The target is LL06_21790, a UPF0235 family protein from Hoeflea, and the sequence used here may be one domain of it. Its binding site combines a helix near the C-terminus with neighboring strands and loops.

Target sequence: MSAWVTPRDGAIDVAIRLTPGASLDGIDGLVEDAAGGVRLKARVRAVAEDNKANRAIEKLVAKRLGITKSSVRVVSGETSRSKVLRIEGDPQDLAARLGGLVTAG

Starting binder, a helical minibinder of 76 residues: SEEEREREQKEALGEALEALQKGDFERFLQILEEMAKKGKISKAIKIILRANVKVMRNKKERKELEKFLREVEKNQ

Here is the predicted structure of the unmutated complex.
């Protein structure tokens, strides 16, 4: 099973699957691709242009985790629906918060 | 029902993760064990728990959670 969360020093990397241009912002749980990779599935209202979707997912995740927006950055897949977010903070605390976020639906 | 069981599992995991955040590993593991007694733990929940294993600093607690996950995978 591929890891959707990867620890870093002072951060975690989170694999996401992002749908831009949706009717509502939201985090929809986990999805698995055909190769067995797991991603956090999310939707944002922002369209996929001029980094609007990237800024929107950064803001959404930061808000849901209760951390500052500057702590969340897209670090991979800037022009793809398959992205990686880097989230600064204590990895143990962040992974627990992220798990709670996913279970809250 | 399947929907009700999934909802109950999600609520229980939320409580367990709150306990883990507060440093109460005993309660965290107790909630997980109670979940496993009630039914098959969903694949999504196992994936979430494995992410937490990767980041745990306390080696004894990490090994206990790993053991729990292996037992669930073997017995369910």

All structures and effects on binding described here come from computer prediction, and none is a laboratory measurement.

The binder meets the target mainly through its first and third helices and the loop after the third. Every replacement is made in the binder, and each variant is compared with the parent sequence, meaning the best design so far.

The first variant combines K10H, Q21Y and A51L. In the first helix, Lys10 grazes the target's Thr103 and Gln21 rests on its Ala96, while Ala51 in the third helix lies against its Val5. The predicted outcome, compared with the parent sequence, is a loss. The variant has no reliable bound structure. Leucine may crowd a space that suits alanine, but any of the three replacements could be responsible.

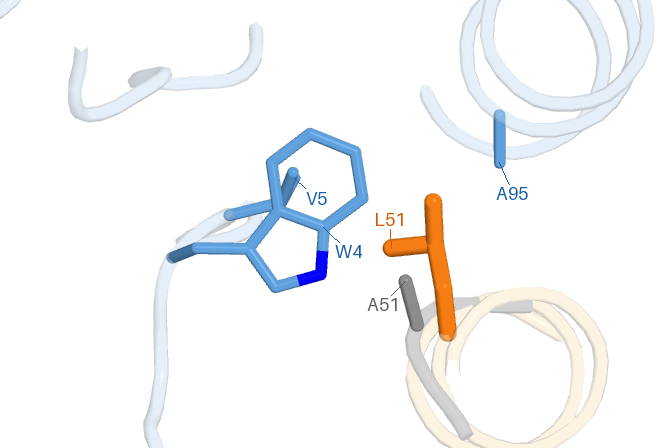
A51L is shown beside the target's Trp4, Val5 and Ala95, with the old side chain gray, the new one orange and target residues blue. Here and below, any dashes link polar atoms that lie close in one sampled model; the text follows the consensus of the predictions, so the two can differ.

V55I adds one carbon to Val55, a third-helix residue nestled against the target's Pro91, Gln92 and Ala95. The variant shows poorer predicted binding, and its position on the target is uncertain. Both side chains are nonpolar and branch next to the backbone, so the likely problem is a shortage of room.

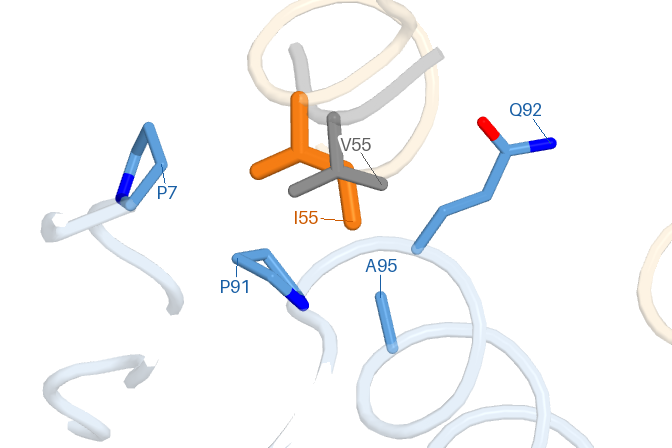
V55I is shown among the target's Pro7, Pro91, Gln92 and Ala95.

Q21N shortens Gln21, which lies on the target's Ala96, while keeping its amide group. With the parent sequence as the baseline, it lowers predicted affinity. No dependable arrangement of the complex emerges, but a plausible reading is that asparagine reaches the target helix less easily.

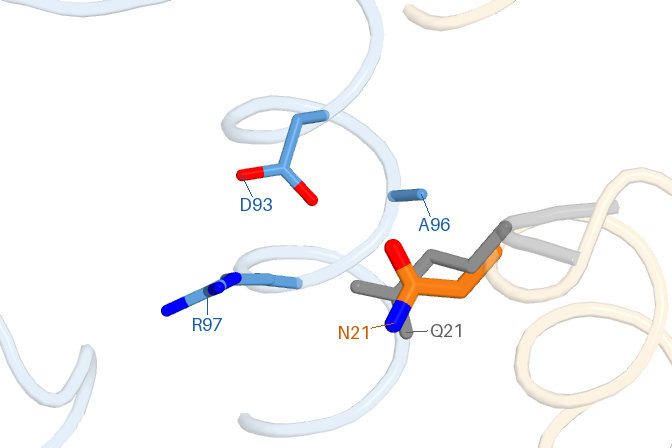
Q21N is shown near the target's Asp93, Ala96 and Arg97.

The next variant carries K43R, V55Q and R57K. Lys43, in the third helix, forms a salt bridge with the target's Glu32, and Val55 sits against its Pro91, Gln92 and Ala95. Arg57, in the following loop, pairs with the target's Asp90, rests on its Gln92 and makes a backbone hydrogen bond to that residue. The computed outcome is a large loss, with no trustworthy placement of the binder. Both positive charges are preserved, which casts suspicion on the longer, polar glutamine in valine's place, though its effect is not isolated.

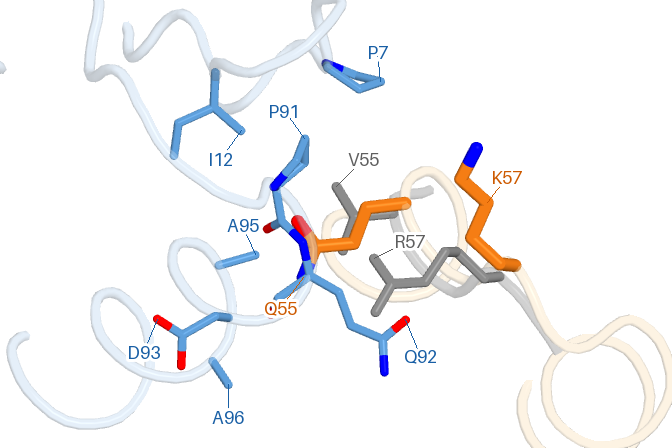
V55Q and R57K are overlaid on the parent's pose, near target residues including Pro7, Pro91, Gln92 and Ala95.

A51K, N52A and K54R all fall in the third helix. Ala51 contacts the target's Val5, Asn52 lies on its Ala95 and hydrogen-bonds to the backbone of its Ala96, and Lys54 brushes its Ala3, Val5 and Pro7. This variant shows much poorer predicted binding and no well-defined complex. Lysine may bring unwelcome bulk and charge to a nonpolar spot, and alanine cannot make asparagine's side-chain hydrogen bond, but the effects cannot be separated.

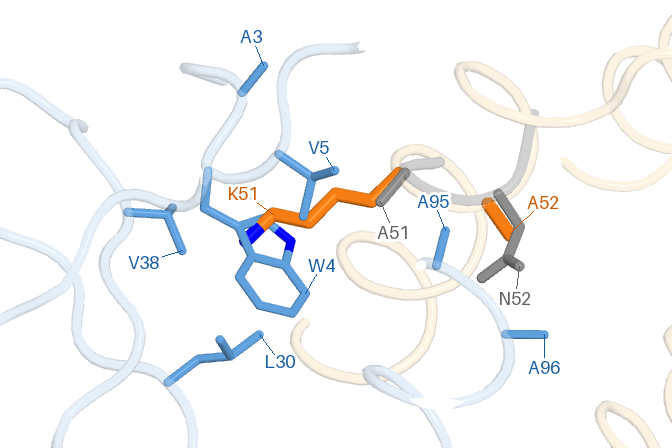
A51K and N52A are overlaid on the parent's pose, near target residues including Trp4, Val5, Ala95 and Ala96.

K10Y, I47Y and V55H introduce three aromatic rings. Lys10 only skims the target's Thr103, the third-helix residue Ile47 presses on its Trp4, Leu30 and Val38, and Val55 meets its Pro91, Gln92 and Ala95. Against the parent sequence, the combination lowers modelled affinity and leaves the binding geometry unresolved. Rings may fit badly where compact aliphatic side chains sit, though no single replacement can be blamed.

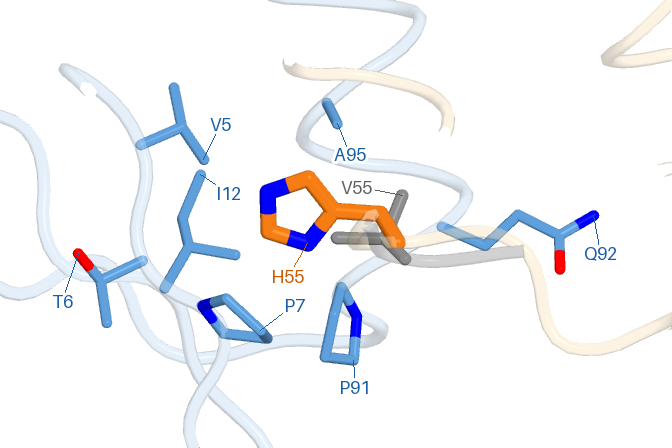
V55H is overlaid on the parent's pose, among target residues including Pro7, Ile12, Pro91 and Ala95.

I47L exchanges Ile47, on the target's hydrophobic patch of Trp4, Leu30 and Val38, for its isomer. The predicted outcome is a gain, and this variant becomes the parent sequence. Leu47 still covers Leu30 and Val38, and its contact with Trp4 is now a backbone hydrogen bond. Moving the branch point outward probably lets the helix settle more comfortably on the patch.

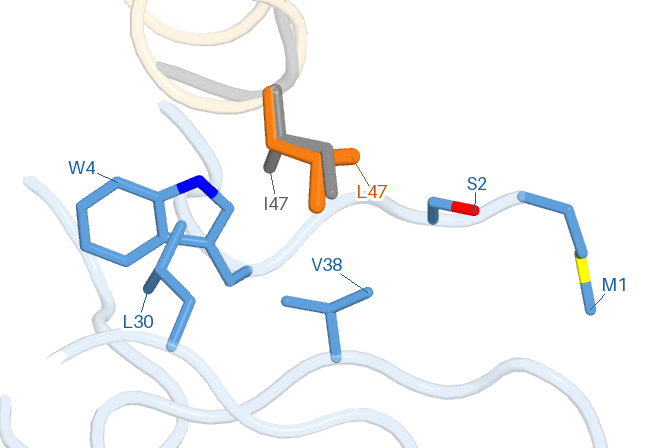
I47L is shown with target residues including Trp4, Leu30 and Val38.

Q21R replaces Gln21, which in the current parent lies on the target's Ala96 and also hydrogen-bonds to its Asp93. The variant shows better predicted binding, and the replacement is carried forward. Arg21 forms a salt bridge with Asp93 and lies along the target's Ala96 and Arg97. The charge pair and added contact apparently outweigh the nearby like charge of Arg97. A need for reach would also explain the loss with asparagine.

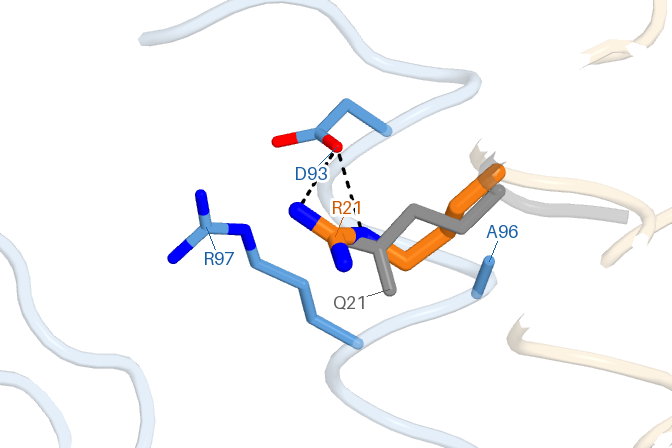
Q21R is shown beside the target's Asp93, Ala96 and Arg97.

L13H, R21H and V55L come next. Leu13, in the first helix, contacts the target's Thr103, Arg21 engages its Asp93, Ala96 and Arg97, and Val55 remains against its Pro91, Gln92 and Ala95. Relative to the parent sequence, the set sharply lowers predicted affinity, and no credible bound structure results. Histidine is shorter than arginine and mostly uncharged, so it probably gives up the salt bridge, and leucine again enlarges position 55. Either could contribute, as could the more polar residue at 13.

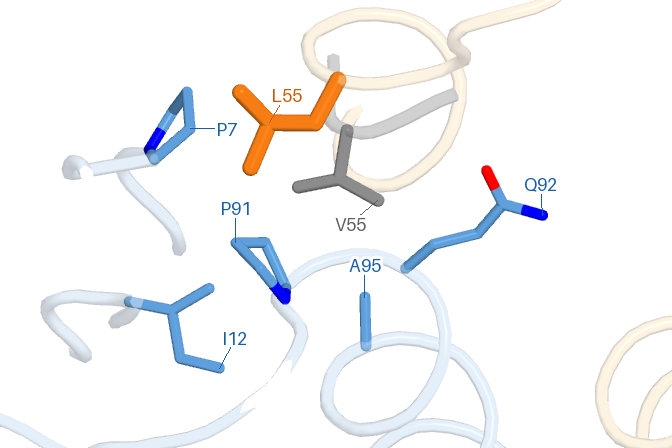
V55L is overlaid on the parent's pose, near the target's Pro7, Ile12, Pro91, Gln92 and Ala95.

E64K reverses the charge of Glu64, a fourth-helix residue with no lasting target contact. The computed outcome is a wash, so the parent sequence stays. Lys64 does not engage the target either, which probably explains why its charge matters so little.

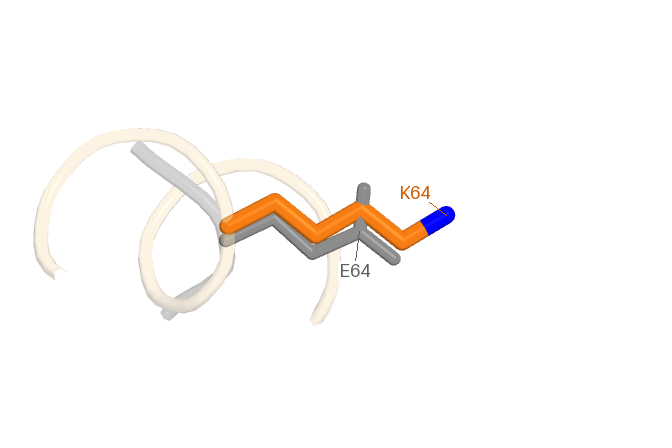
E64K is shown with no target residue close enough to be drawn.

Another variant joins E26K, I48V and N52L. Glu26 lies in the second helix, off the interface. Ile48, in the third helix, now contacts the target's Gly99 and Val102, while Asn52 touches its Ala95 and bonds to the backbone of its Ala96. The variant shows better predicted binding, and all three replacements enter the parent sequence.

Lys26 stays clear of the target, Val48 keeps both contacts, and Leu52 covers both alanines. Elsewhere, the binder's Leu17 gains contact with Ala96 and its Lys54 with Ala3, while Lys54 loses a hydrogen bond to the Val5 backbone and Val55 moves off Ala95. Leucine on two small nonpolar side chains is an attractive explanation, but the gain belongs to the set.

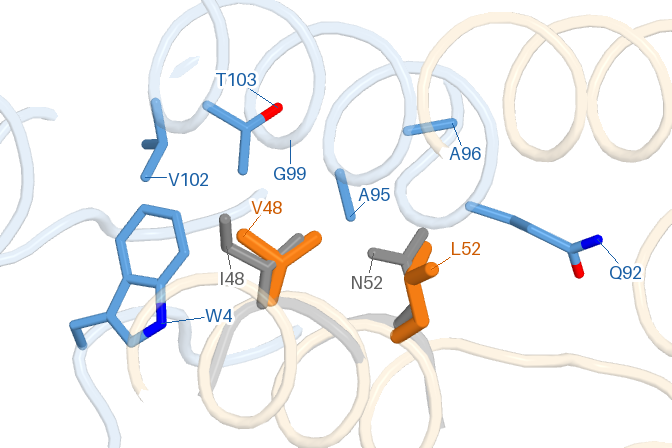
I48V and N52L are shown with target residues including Ala95, Ala96, Gly99 and Val102.

L13F puts a ring in place of Leu13, which rests on the target's Thr103. With the parent sequence as the baseline, it raises predicted affinity and is kept. Phe13 has the same partner, while the binder's Lys10 loses its packing on Thr103 and its Val48 loses contact with the target's Val102. The broader ring may cover the threonine better, but the contacts alone do not explain the gain.

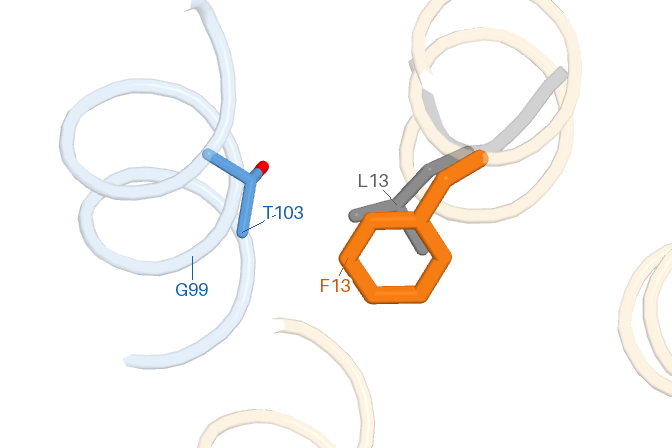
L13F is shown beside the target's Gly99 and Thr103.

L17Q substitutes an amide for Leu17, a first-helix residue lying over the target's Ala96 and Gly99. The predicted outcome is a large loss. Gln17 hydrogen-bonds to the backbone of Ala96, but leucine's packing is gone, and the binder's Arg21 no longer lies on Ala96 and Arg97. Alanine and glycine leave a flat stretch of helix, where one hydrogen bond seems a poor trade for nonpolar cover.

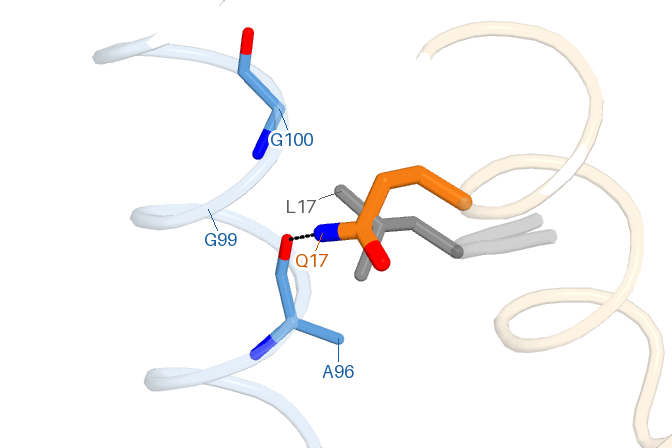
L17Q is shown near the target's Ala96, Gly99 and Gly100.

L52E places a negative charge where Leu52 covers the target's Ala95 and Ala96. The variant shows far poorer predicted binding, with no reliable model of the complex. A carboxylate here would probably have to shed water without finding a charged partner. It also lacks the hydrogen-bond donor that lets the original asparagine engage the target backbone.

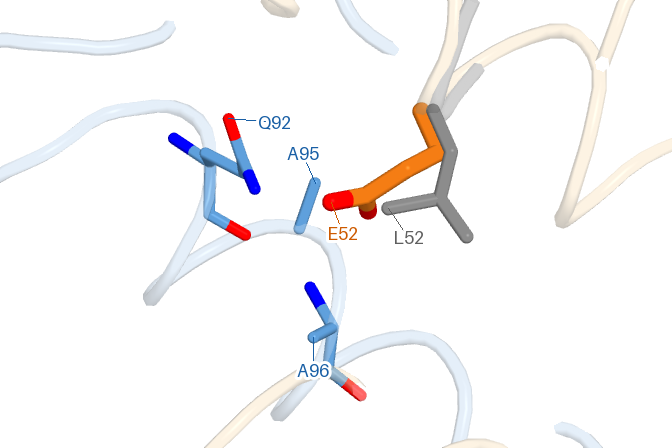
L52E is overlaid on the parent's pose, beside the target's Gln92, Ala95 and Ala96.

K10R, F13L and K43G are made together. Lys10 lightly touches the target's Thr103 and Gly105, Phe13 sits on its Thr103, and Lys43 pairs with its Glu32. Compared with the parent sequence, they lower expected affinity. Arg10 spreads over the target's Thr103, Ala104 and Gly105, Leu13 keeps the threonine contact, and Gly43 makes no lasting contact. Undoing L13F probably accounts for some of the loss. Removing the salt bridge and putting flexible glycine in a helix may add to it.

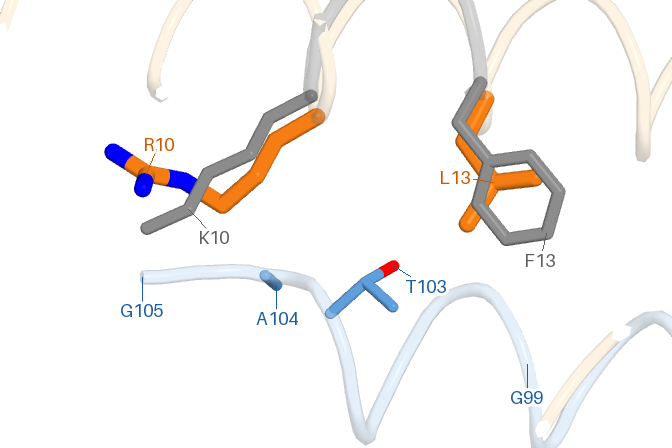
K10R and F13L are shown with the target's Gly99, Thr103, Ala104 and Gly105.

L52W swaps Leu52, on the target's Ala95 and Ala96, for the largest aromatic side chain. The computed outcome is a large loss. Trp52 keeps both contacts and also reaches the target's Gln92, but the binder's Leu17 comes off Ala96 and its Arg21 no longer packs on the target's Arg97. The bulky ring likely props the first helix away from the target, so gaining contact at one residue costs its neighbors.

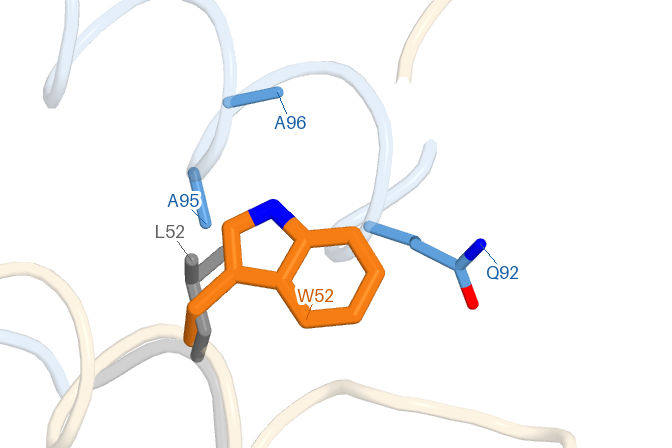
L52W is shown against the target's Gln92, Ala95 and Ala96.

K63R is a conservative replacement of Lys63, which sits in the fourth helix without a steady partner on the target. The variant shows essentially unchanged predicted binding and is not adopted. Arg63 also stays out of the interface, so little effect would be expected.

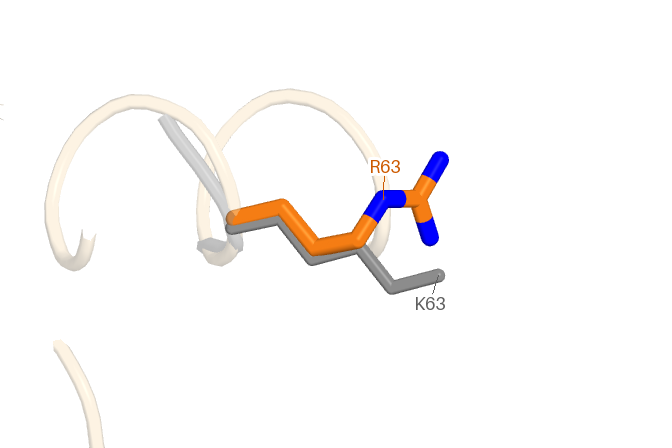
K63R is shown with no target residue near enough to appear.

R57P replaces the loop residue Arg57, which has a salt bridge to the target's Asp90 and a backbone hydrogen bond to its Gln92. It keeps predicted affinity at about the parent's level, and the parent sequence is retained. Pro57 loses both polar interactions and simply rests on Gln92. That contact or a stiffer loop may compensate, or the salt bridge may contribute little to begin with.

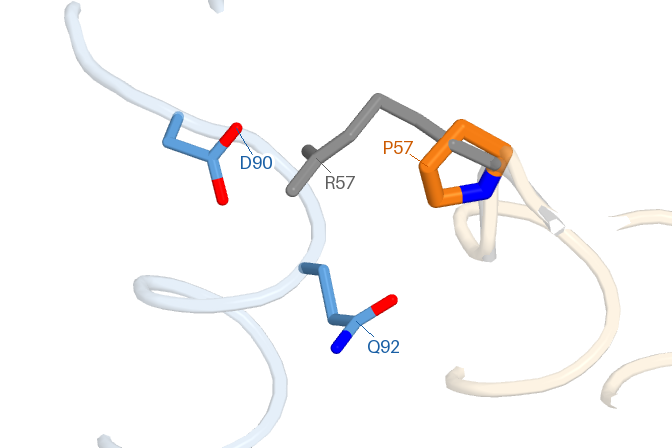
R57P is shown beside the target's Asp90 and Gln92.

The best design overall carries L13F, Q21R, E26K, I47L, I48V and N52L. It is predicted to bind far better than the starting binder, and its interface is modelled with confidence.

Final sequence: SEEEREREQKEAFGEALEALRKGDFKRFLQILEEMAKKGKISKAIKLVLRALVKVMRNKKERKELEKFLREVEKNQ

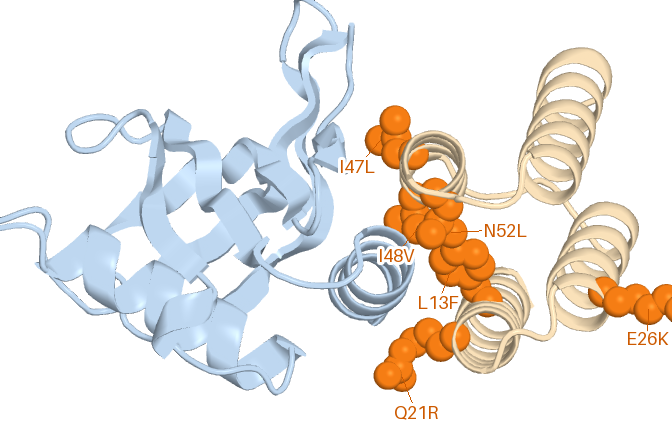
The whole final complex is shown with the target pale blue, the binder pale orange and the side chains that differ from the start as orange spheres.

The predictions favor a binder that covers this target with closely fitted nonpolar side chains. Along the target helix, they favor phenylalanine at binder position 13 on Thr103, leucine at 17 over Ala96 and Gly99, and leucine at 52 over Ala95 and Ala96. Valine at 48 lies on Gly99, though it is tested only as part of a set. On the neighboring patch, leucine at 47 suits the target's Trp4, Leu30 and Val38. Small residues appear safest at 51 and 55, with alanine against the target's Trp4 and Val5 and valine against its Pro7, Pro91 and Gln92. The evidence is firmer at 55, where isoleucine alone is enough to lower predicted affinity.

Among the charged positions, the predictions favor a long, positive side chain at 21 to reach the target's Asp93. Lys43, opposite the target's Glu32, seems worth keeping, although it is never replaced alone. The salt bridge at 57 appears dispensable when proline takes its place, and the replacements at 63 and 64 make little difference. The changes to avoid, on these predictions, are a polar residue at 17, a short one at 21, negative charge or great bulk at 52, and anything larger than valine at 55.